Tuning an antibody interface against a YlxR domain-containing protein

The starting design is an antibody Fv whose heavy and light variable domains sit against an arginine-rich surface of a YlxR domain-containing protein from Actinomycetota. All structures and binding effects described here come from computation, not from measurement.

Target sequence: MPIRTCVGCRERLEQAELVRIRATPDGLARGQGPGRGAYVCPDRVCLDAAIARKAIGRALRTAADADDLARLHSLWPLQPDARARQQK

Starting design: VH: QVQLVQSGAEVKKPGASVKVSCKASGYTLEDYFTEWVRQAPRQGLEWMGEIVPSISYIRLNQKFKDRVTMTRDTSTSTVYMELSSLRSEDTAVYYCARDDDDVPMAYWGQGTLVTVSS VL: DIVMTQTPLSLSVTPGQPASISCRSSQSLLTDDGDNLLYWYLHKPGQPPQLLIYEASKRASGVPDRFSGSGSGTDFTLKISRVEAEDVGVYYCMQGTQSPSTFGGGTKVEIK

Modelled complex:
Amino acid sequence: MPIRTCVGCRERLEQAELVRIRATPDGLARGQGPGRGAYVCPDRVCLDAAIARKAIGRALRTAADADDLARLHSLWPLQPDARARQQK
Amino acid sequence: QVQLVQSGAEVKKPGASVKVSCKASGYTLEDYFTEWVRQAPRQGLEWMGEIVPSISYIRLNQKFKDRVTMTRDTSTSTVYMELSSLRSEDTAVYYCARDDDDVPMAYWGQGTLVTVSS
Amino acid sequence: DIVMTQTPLSLSVTPGQPASISCRSSQSLLTDDGDNLLYWYLHKPGQPPQLLIYEASKRASGVPDRFSGSGSGTDFTLKISRVEAEDVGVYYCMQGTQSPSTFGGGTKVEIK
């Protein structure tokens, strides 16, 4: 299992526990895809920390303007596993 | 001009707690990482943790896990680091430092000597 | 935790001569995106530490150009092209890639 560093809190976690952010022609998006990835914990506090230390733009080699950051913020916090809700 | 002014030196007995203050001026405390670092006599520098007040973000070095508490008082532009259950090896100079965006510990306080002795 | 190893432990330099300090990390400090999150601080007697170099090779504001940093991955060097009296102190490297941030053991620079 690959280990990645959260660019917000700088903790090392299994990649499956992190959210990948990537640059697209239309702005920042979450998910897999070509190009550079920045990894962040699903907690909004870790996204906010990554934004406060300007780590996302650095990791992706791209400007992260206010609209891009607001768009990312609307995707956080992410729910980790929908299967847990179907136990009954 | 960015300034960080820390509280004065303290002498403590083993088992006590110490709370060091770091008062910020020349910037909005809320929006920056404040990091805490200590240096024991004849030792290197050791990172203790960090805080960003505006988002209630705190991250601590696991070495200190249950012994360190970081807090803030926005009305006085001050952050605090409290270390509990003091031991003689906690004798050190404690520093606060402010990041400059993605550049860690760009501005430093003057340091606070904490001496733990029986 | 990433272990940072500095050499030499101390350095005695004739004024005007160059100095070179090595820092080695137990893991690569190169991010997936090609940034080396390695920093150099100078701790002068009676003063708090001060930032000299960020991201391995970039000088902080107000730092004289006689200071330069280089290296990548696990091996880094701080050079002082001509040591002056005000350069005396202990130099530390620090990594910022993973929590906790960790420092090298320091290199004491003295004038002889």

Numbering runs sequentially along each chain, without an antibody numbering scheme. Antibody residues are labelled heavy or light, and all others belong to the target.

The heavy chain covers a target helix, with heavy F33, I55 and Y57 lying along V45, D48, A49, A52 and R53. Around this patch, heavy E50, D101 and D102 pair with the target's basic residues. Light D32, D33 and D35 face more arginines, and light CDR3 holds target R10 through hydrogen bonds. Each step mutates the parent sequence, meaning the best design so far, and is compared with it.

1. The mutations are Y to P at heavy position 57, E to F at light 55 and Q to K at light 98. The tyrosine rests on target C9, V45 and A49, the glutamate grazes R58, and the glutamine lies against R12. Together they are expected to hurt greatly, and the parent sequence stays. The variant cannot be placed reliably, but proline plausibly removes aromatic packing and constrains the backbone.

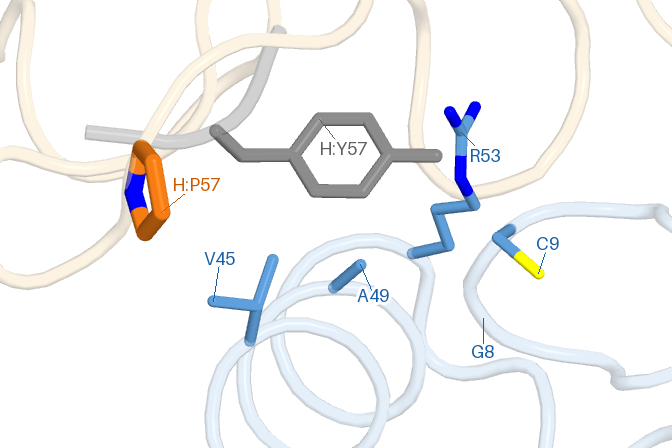
Y to P at heavy 57 near target C9, V45 and A49, with the old side chain gray, the new one orange and target residues blue. Here and below, any dashes link polar atoms that lie close in one sampled model; the description keeps to bonds found in a majority of the models.

2. The light chain takes D to W at position 35 and S to Y at 101. The aspartate forms salt bridges with target R58 and R61, while the serine hydrogen-bonds to R10. The pair is predicted to be deleterious and is dropped. No dependable structure emerges, so crowding by the large rings is only a possibility.

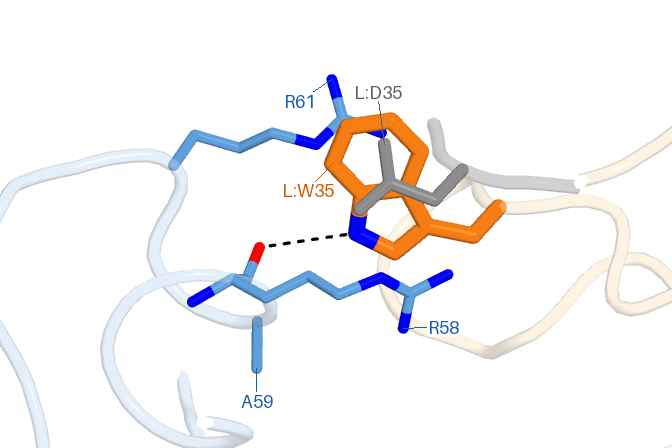
D to W at light 35, beside target R58, A59 and R61.

3. This step combines Y to M at heavy 57, Q to Y at light 27 and S to Y at light 99. Heavy Y57 covers target C9, V45 and A49, light Q27 brushes R12, and light S99 shares a backbone hydrogen bond with R10. Affinity is expected to be sharply reduced, so none is kept. The new contacts are uncertain, though flexible methionine may substitute poorly for a flat ring.

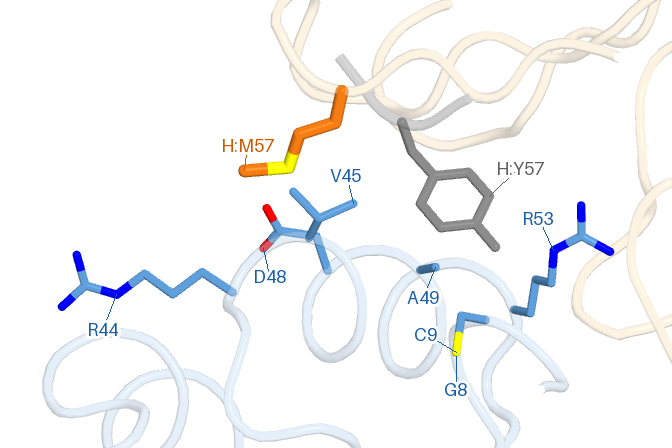
Y to M at heavy 57, among target C9, V45, A49 and R53.

4. Here F to E at heavy 33 joins E to I at heavy 50 and G to W at light 34. The phenylalanine contacts target A49, A52 and R53, the glutamate pairs with R10 and R53, and the glycine just reaches R61. The set is expected to hurt and is discarded. Its placement is unresolved, but putting charge beside alanines while removing an arginine partner seems unfavorable.

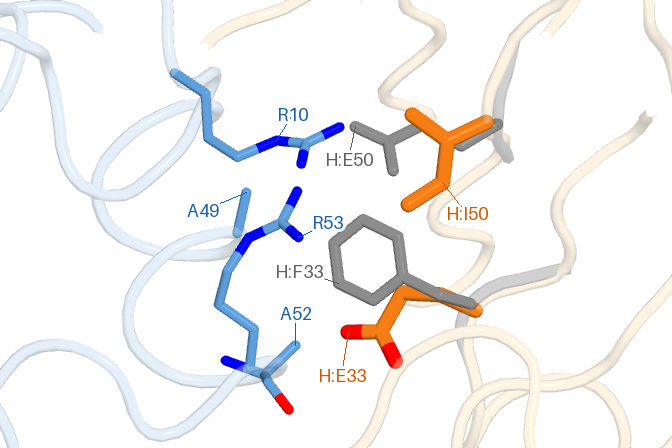
F to E at heavy 33 and E to I at heavy 50, overlaid on the parent's pose near target R10, A49, A52 and R53.

5. The heavy chain receives I to V at position 55 and D to G at 102. The isoleucine leans on target D48, and the aspartate forms a salt bridge with R58. This is predicted to be beneficial, and both mutations enter the parent sequence. Valine keeps the D48 contact, while glycine skims target A52, R53 and K54. Heavy V52 now meets A52 and heavy Y57 hydrogen-bonds to R53, although heavy D101 loses its salt bridge to K54. Smaller side chains may let the loops settle against the helix.

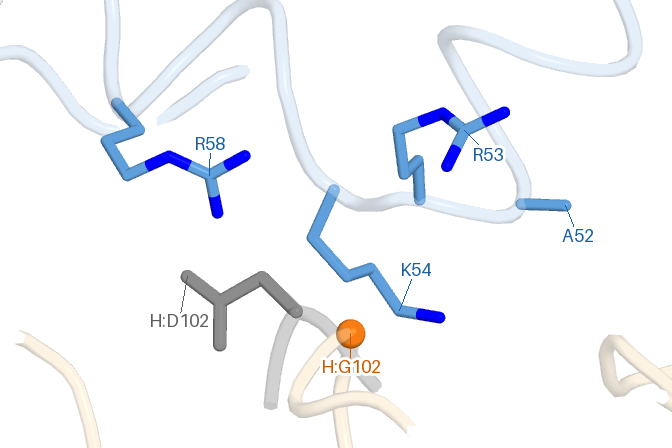
D to G at heavy 102, with target A52, R53, K54 and R58.

6. Y to V at heavy 57 is paired with Q to I at light 98. The tyrosine covers target C9, V45 and A49 and bonds to R53, while the glutamine contacts R12. The result is predicted to be strongly deleterious, leaving the parent sequence in place. There is no trustworthy model of the complex, but valine has neither tyrosine's reach nor its hydroxyl.

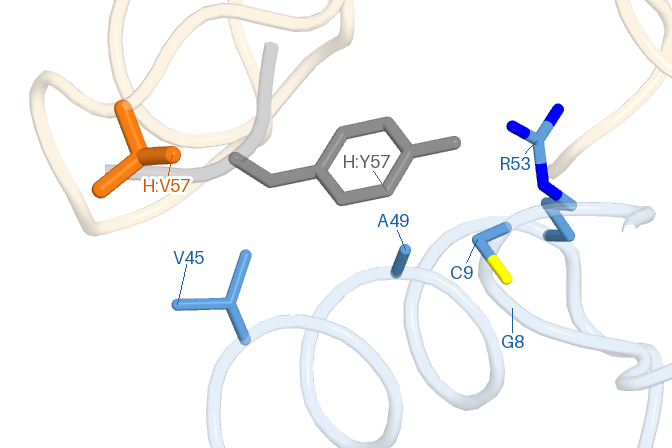
Y to V at heavy 57, facing target C9, V45, A49 and R53.

7. In the light chain, the mutations are D to E at position 32 and T to W at 97. The aspartate lightly contacts target R4 and T5, as the threonine does T5 and R10. They are predicted to be neutral and are not retained. Glutamate forms a salt bridge with R4, tryptophan rests on T5, and light Q98 gains a hydrogen bond to T5. The contacts do not explain why these additions bring no gain.

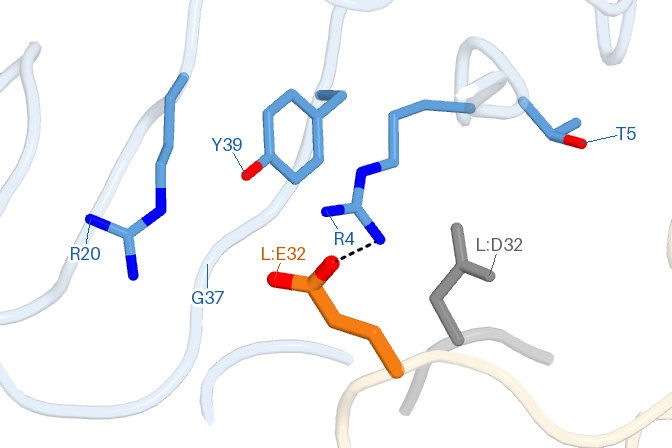
D to E at light 32, near target R4 and T5.

8. This step makes D to S at heavy 101, G to L at heavy 102 and D to T at light 35. Heavy D101 grazes target K54, heavy G102 skims A52 through K54, and light D35 contacts R58 and pairs with R61. The combination is expected to reduce affinity and is set aside. Its geometry is uncertain, though leucine could crowd the helix where glycine fits.

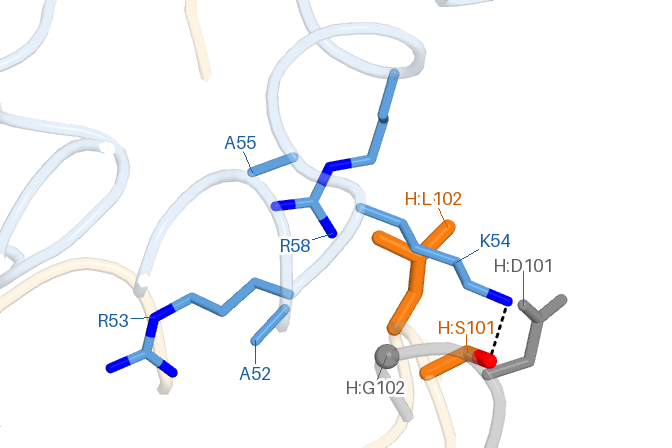
G to L at heavy 102 and D to S at heavy 101, by target A52, R53, K54 and R58.

9. The heavy chain takes F to H at position 33 and R to K at 59, where the old residues lie against target R53 and C9, respectively. These are expected to hurt badly, and neither is kept. No reliable arrangement is found. A more polar ring or a shorter basic side chain could be responsible, even though both changes look conservative.

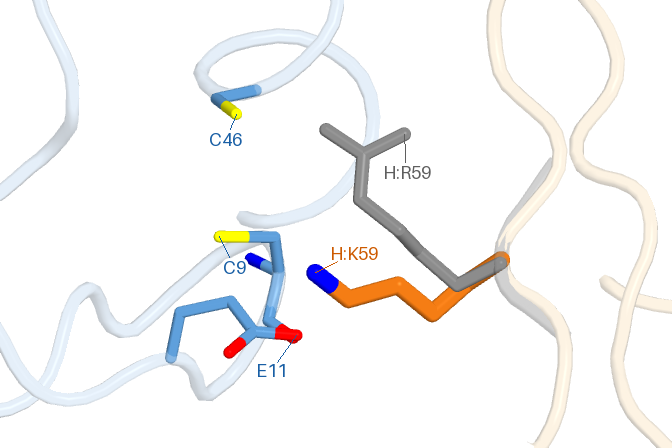
R to K at heavy 59, overlaid on the parent's pose beside target C9, E11 and C46.

10. The light chain receives D to F at position 35, L to E at 37 and S to L at 99. The aspartate engages target R58 and R61, the leucine brushes R58, and the serine nestles against R10, bonded backbone to backbone. A large reduction in affinity is expected, so the parent sequence stands. New contacts cannot be assigned, but bulk at light 99 might disturb the backbone pairing, which would also fit step 3.

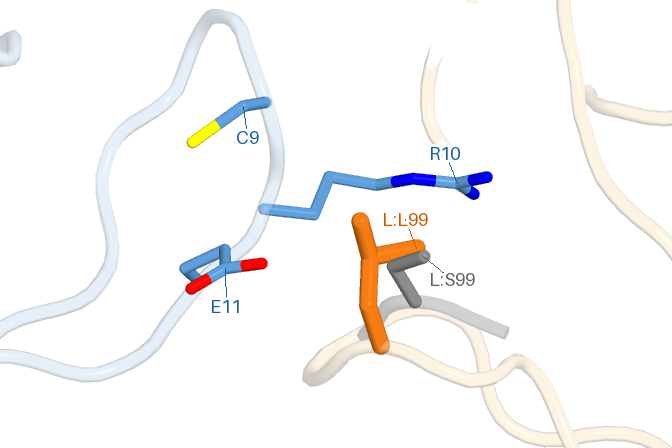
S to L at light 99, alongside target C9, R10 and E11.

11. The heavy mutations here are F to I at position 33, V to L at 52 and V to I at 103. Heavy F33 rests on target R53 and heavy V52 on A52, while heavy V103 has no persistent contact. They are expected to enhance affinity greatly, and all join the parent sequence. Heavy I33 meets A52 and R53, heavy L52 spans D48 and A52, and heavy I103 still lacks a steady partner. Heavy V55 reaches V45, and heavy D99 and D101 gain salt bridges to R53 and K54, respectively, though light G96 loses its bond to R10. A closer aliphatic fit along the helix is a likely reason, but no single mutation can be credited.

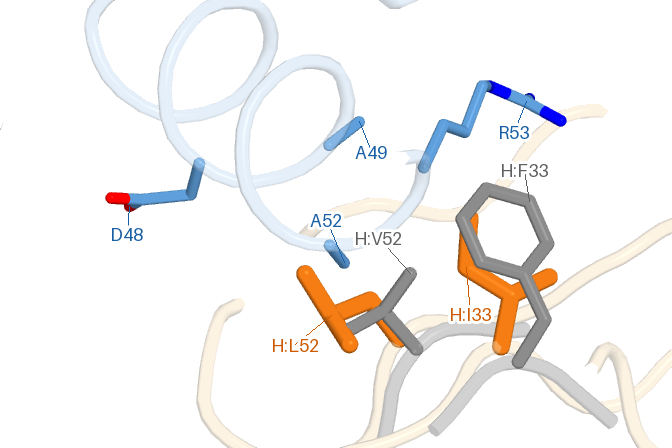
F to I at heavy 33 and V to L at heavy 52, against target D48, A49, A52 and R53.

12. S to N at heavy 56 accompanies D to E at heavy 99. The serine grazes target V45, and the aspartate forms a salt bridge with R53. The pair is expected to help and is carried forward. Asparagine remains marginal, while glutamate keeps the salt bridge and also lies along R53; heavy I33 loses contact with A52. Glutamate's extra methylene may improve the fit, although its effect is not isolated.

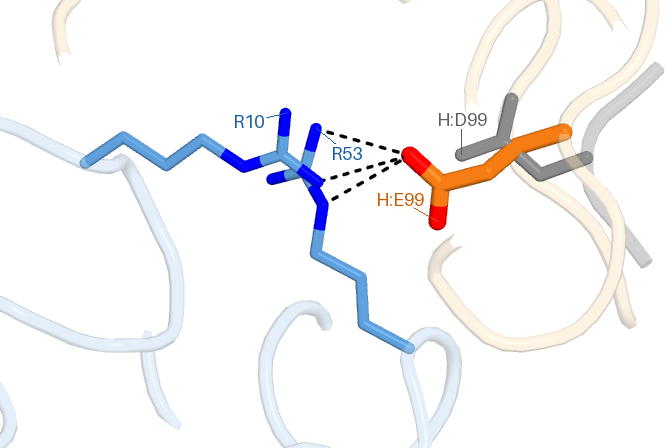
D to E at heavy 99, with target R10 and R53.

13. The light chain takes D to I at position 35 and T to V at 97. The aspartate pairs with target R61, and the threonine brushes T5 and R10. The predicted effect is neutral, so the parent sequence is unchanged. Isoleucine leans on R58, and valine stays peripheral. Nonpolar contact may offset the lost salt bridge, so losing this charge alone is unlikely to explain steps 2, 8 and 10.

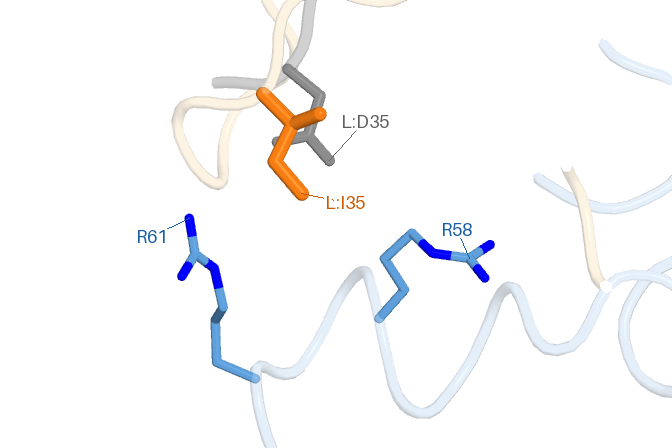
D to I at light 35, near target R58 and R61.

14. I to F at heavy 33 and V to I at heavy 55 restore the starting residues there. In the parent sequence, heavy I33 contacts target R53, and heavy V55 contacts V45 and D48. The reversal is predicted to be strongly deleterious and is rejected. Phenylalanine touches A49 and R53, while isoleucine retains only D48. Heavy L52 leaves D48, heavy Y57 loses its hydrogen bond to R53, and heavy E99 no longer lies along that arginine. The added bulk appears to unsettle neighboring contacts.

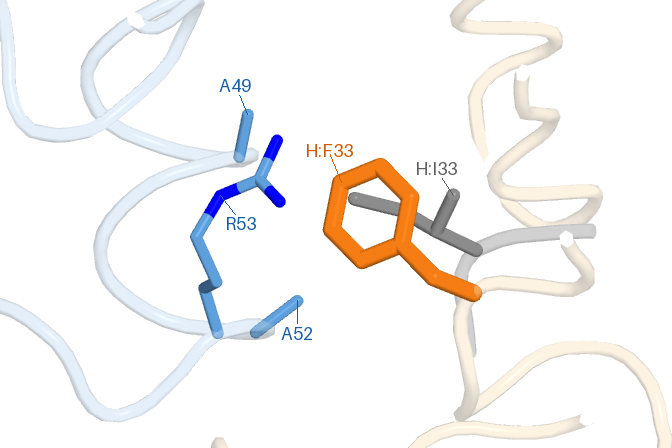
I to F at heavy 33, beside target A49, A52 and R53.

15. The mutations are L to D at light 37 and S to T at light 101, where neither old residue consistently touches the target. They are expected neither to help nor to hurt, and are left out. Aspartate finds no steady partner and threonine only grazes target R10, suggesting that both sites contribute little here.

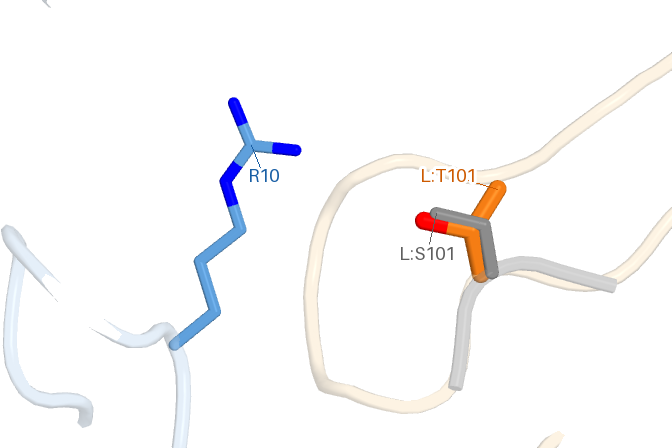
S to T at light 101, next to target R10.

16. The heavy chain receives I to P at position 33, Y to V at 57 and R to N at 59. The isoleucine meets target R53, the tyrosine covers C9, V45 and A49 and bonds to R53, and the arginine rests on C9. This set is expected to reduce affinity and is not adopted. The antibody shifts, with proline still on R53 and asparagine on C9, but valine reaching only V45. Heavy L52 trades D48 and A52 for A49, heavy V55 trades V45 for A52, and light D33 gains a salt bridge to R36. The rearrangement probably fails to replace the tyrosine's broad coverage.

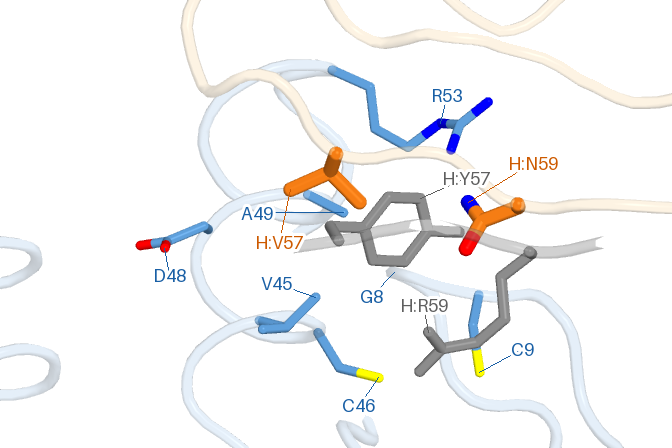
Y to V at heavy 57 and R to N at heavy 59, among target C9, V45, A49 and R53.

17. This step combines E to L at heavy 30, T to V at light 97 and S to T at light 101. Only light T97 has any regular contact, faintly touching target T5 and R10. The mutations are predicted to be neutral and are not kept. Leucine finds no lasting contact, valine remains peripheral, threonine hydrogen-bonds to R10, and light D33 pairs with R36. Why the added bonds bring no benefit is unclear.

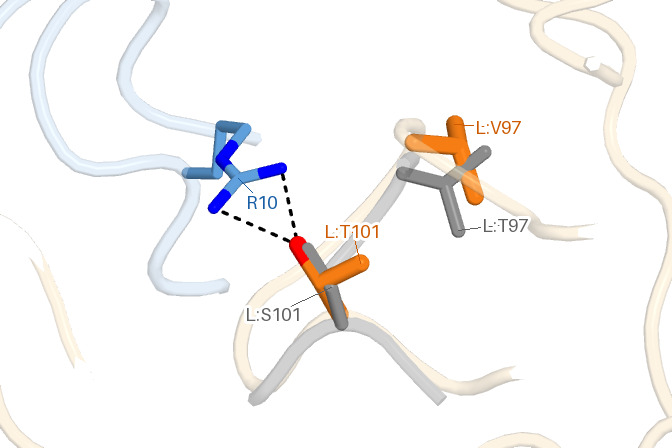
T to V at light 97 and S to T at light 101, around target R10.

The best design overall comes from step 12 and is predicted to bind far better than the start. Its mutations are all in the heavy chain: F to I at 33, V to L at 52, I to V at 55, S to N at 56, D to E at 99, D to G at 102 and V to I at 103.

Final design: VH: QVQLVQSGAEVKKPGASVKVSCKASGYTLEDYITEWVRQAPRQGLEWMGEILPSVNYIRLNQKFKDRVTMTRDTSTSTVYMELSSLRSEDTAVYYCAREDDGIPMAYWGQGTLVTVSS VL: DIVMTQTPLSLSVTPGQPASISCRSSQSLLTDDGDNLLYWYLHKPGQPPQLLIYEASKRASGVPDRFSGSGSGTDFTLKISRVEAEDVGVYYCMQGTQSPSTFGGGTKVEIK

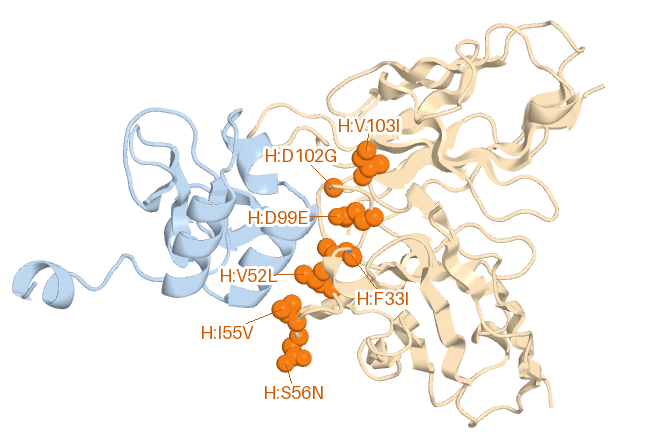
The whole final complex, with the target pale blue, the antibody pale orange and side chains that differ from the start as orange spheres.

The predictions favor a closely fitted nonpolar surface against the target helix from V45 to R53, supplied by heavy I33, L52 and V55. Heavy Y57 adds a broad ring and a hydrogen bond to target R53, with heavy R59 beside it on C9. Acidic partners complete the patch: heavy E50 and E99 for R53, and heavy D101 for K54. Glycine suits heavy 102, where the backbone itself bonds to R53.

On the light chain, the favored design keeps small residues at 96 and 99 for backbone bonds to target R10, glutamine at 98 against R12, and aspartates at 32, 33 and 35 facing T5 and R61. Light 32 also tolerates glutamate, and light 35 isoleucine. The predictions argue against replacing heavy Y57, enlarging heavy 33 and 55 together, making heavy 33 polar, or adding bulk at heavy 102 or light 99, although each warning rests on combined mutations. Extra salt bridges and hydrogen bonds from the light chain bring no clear predicted gain.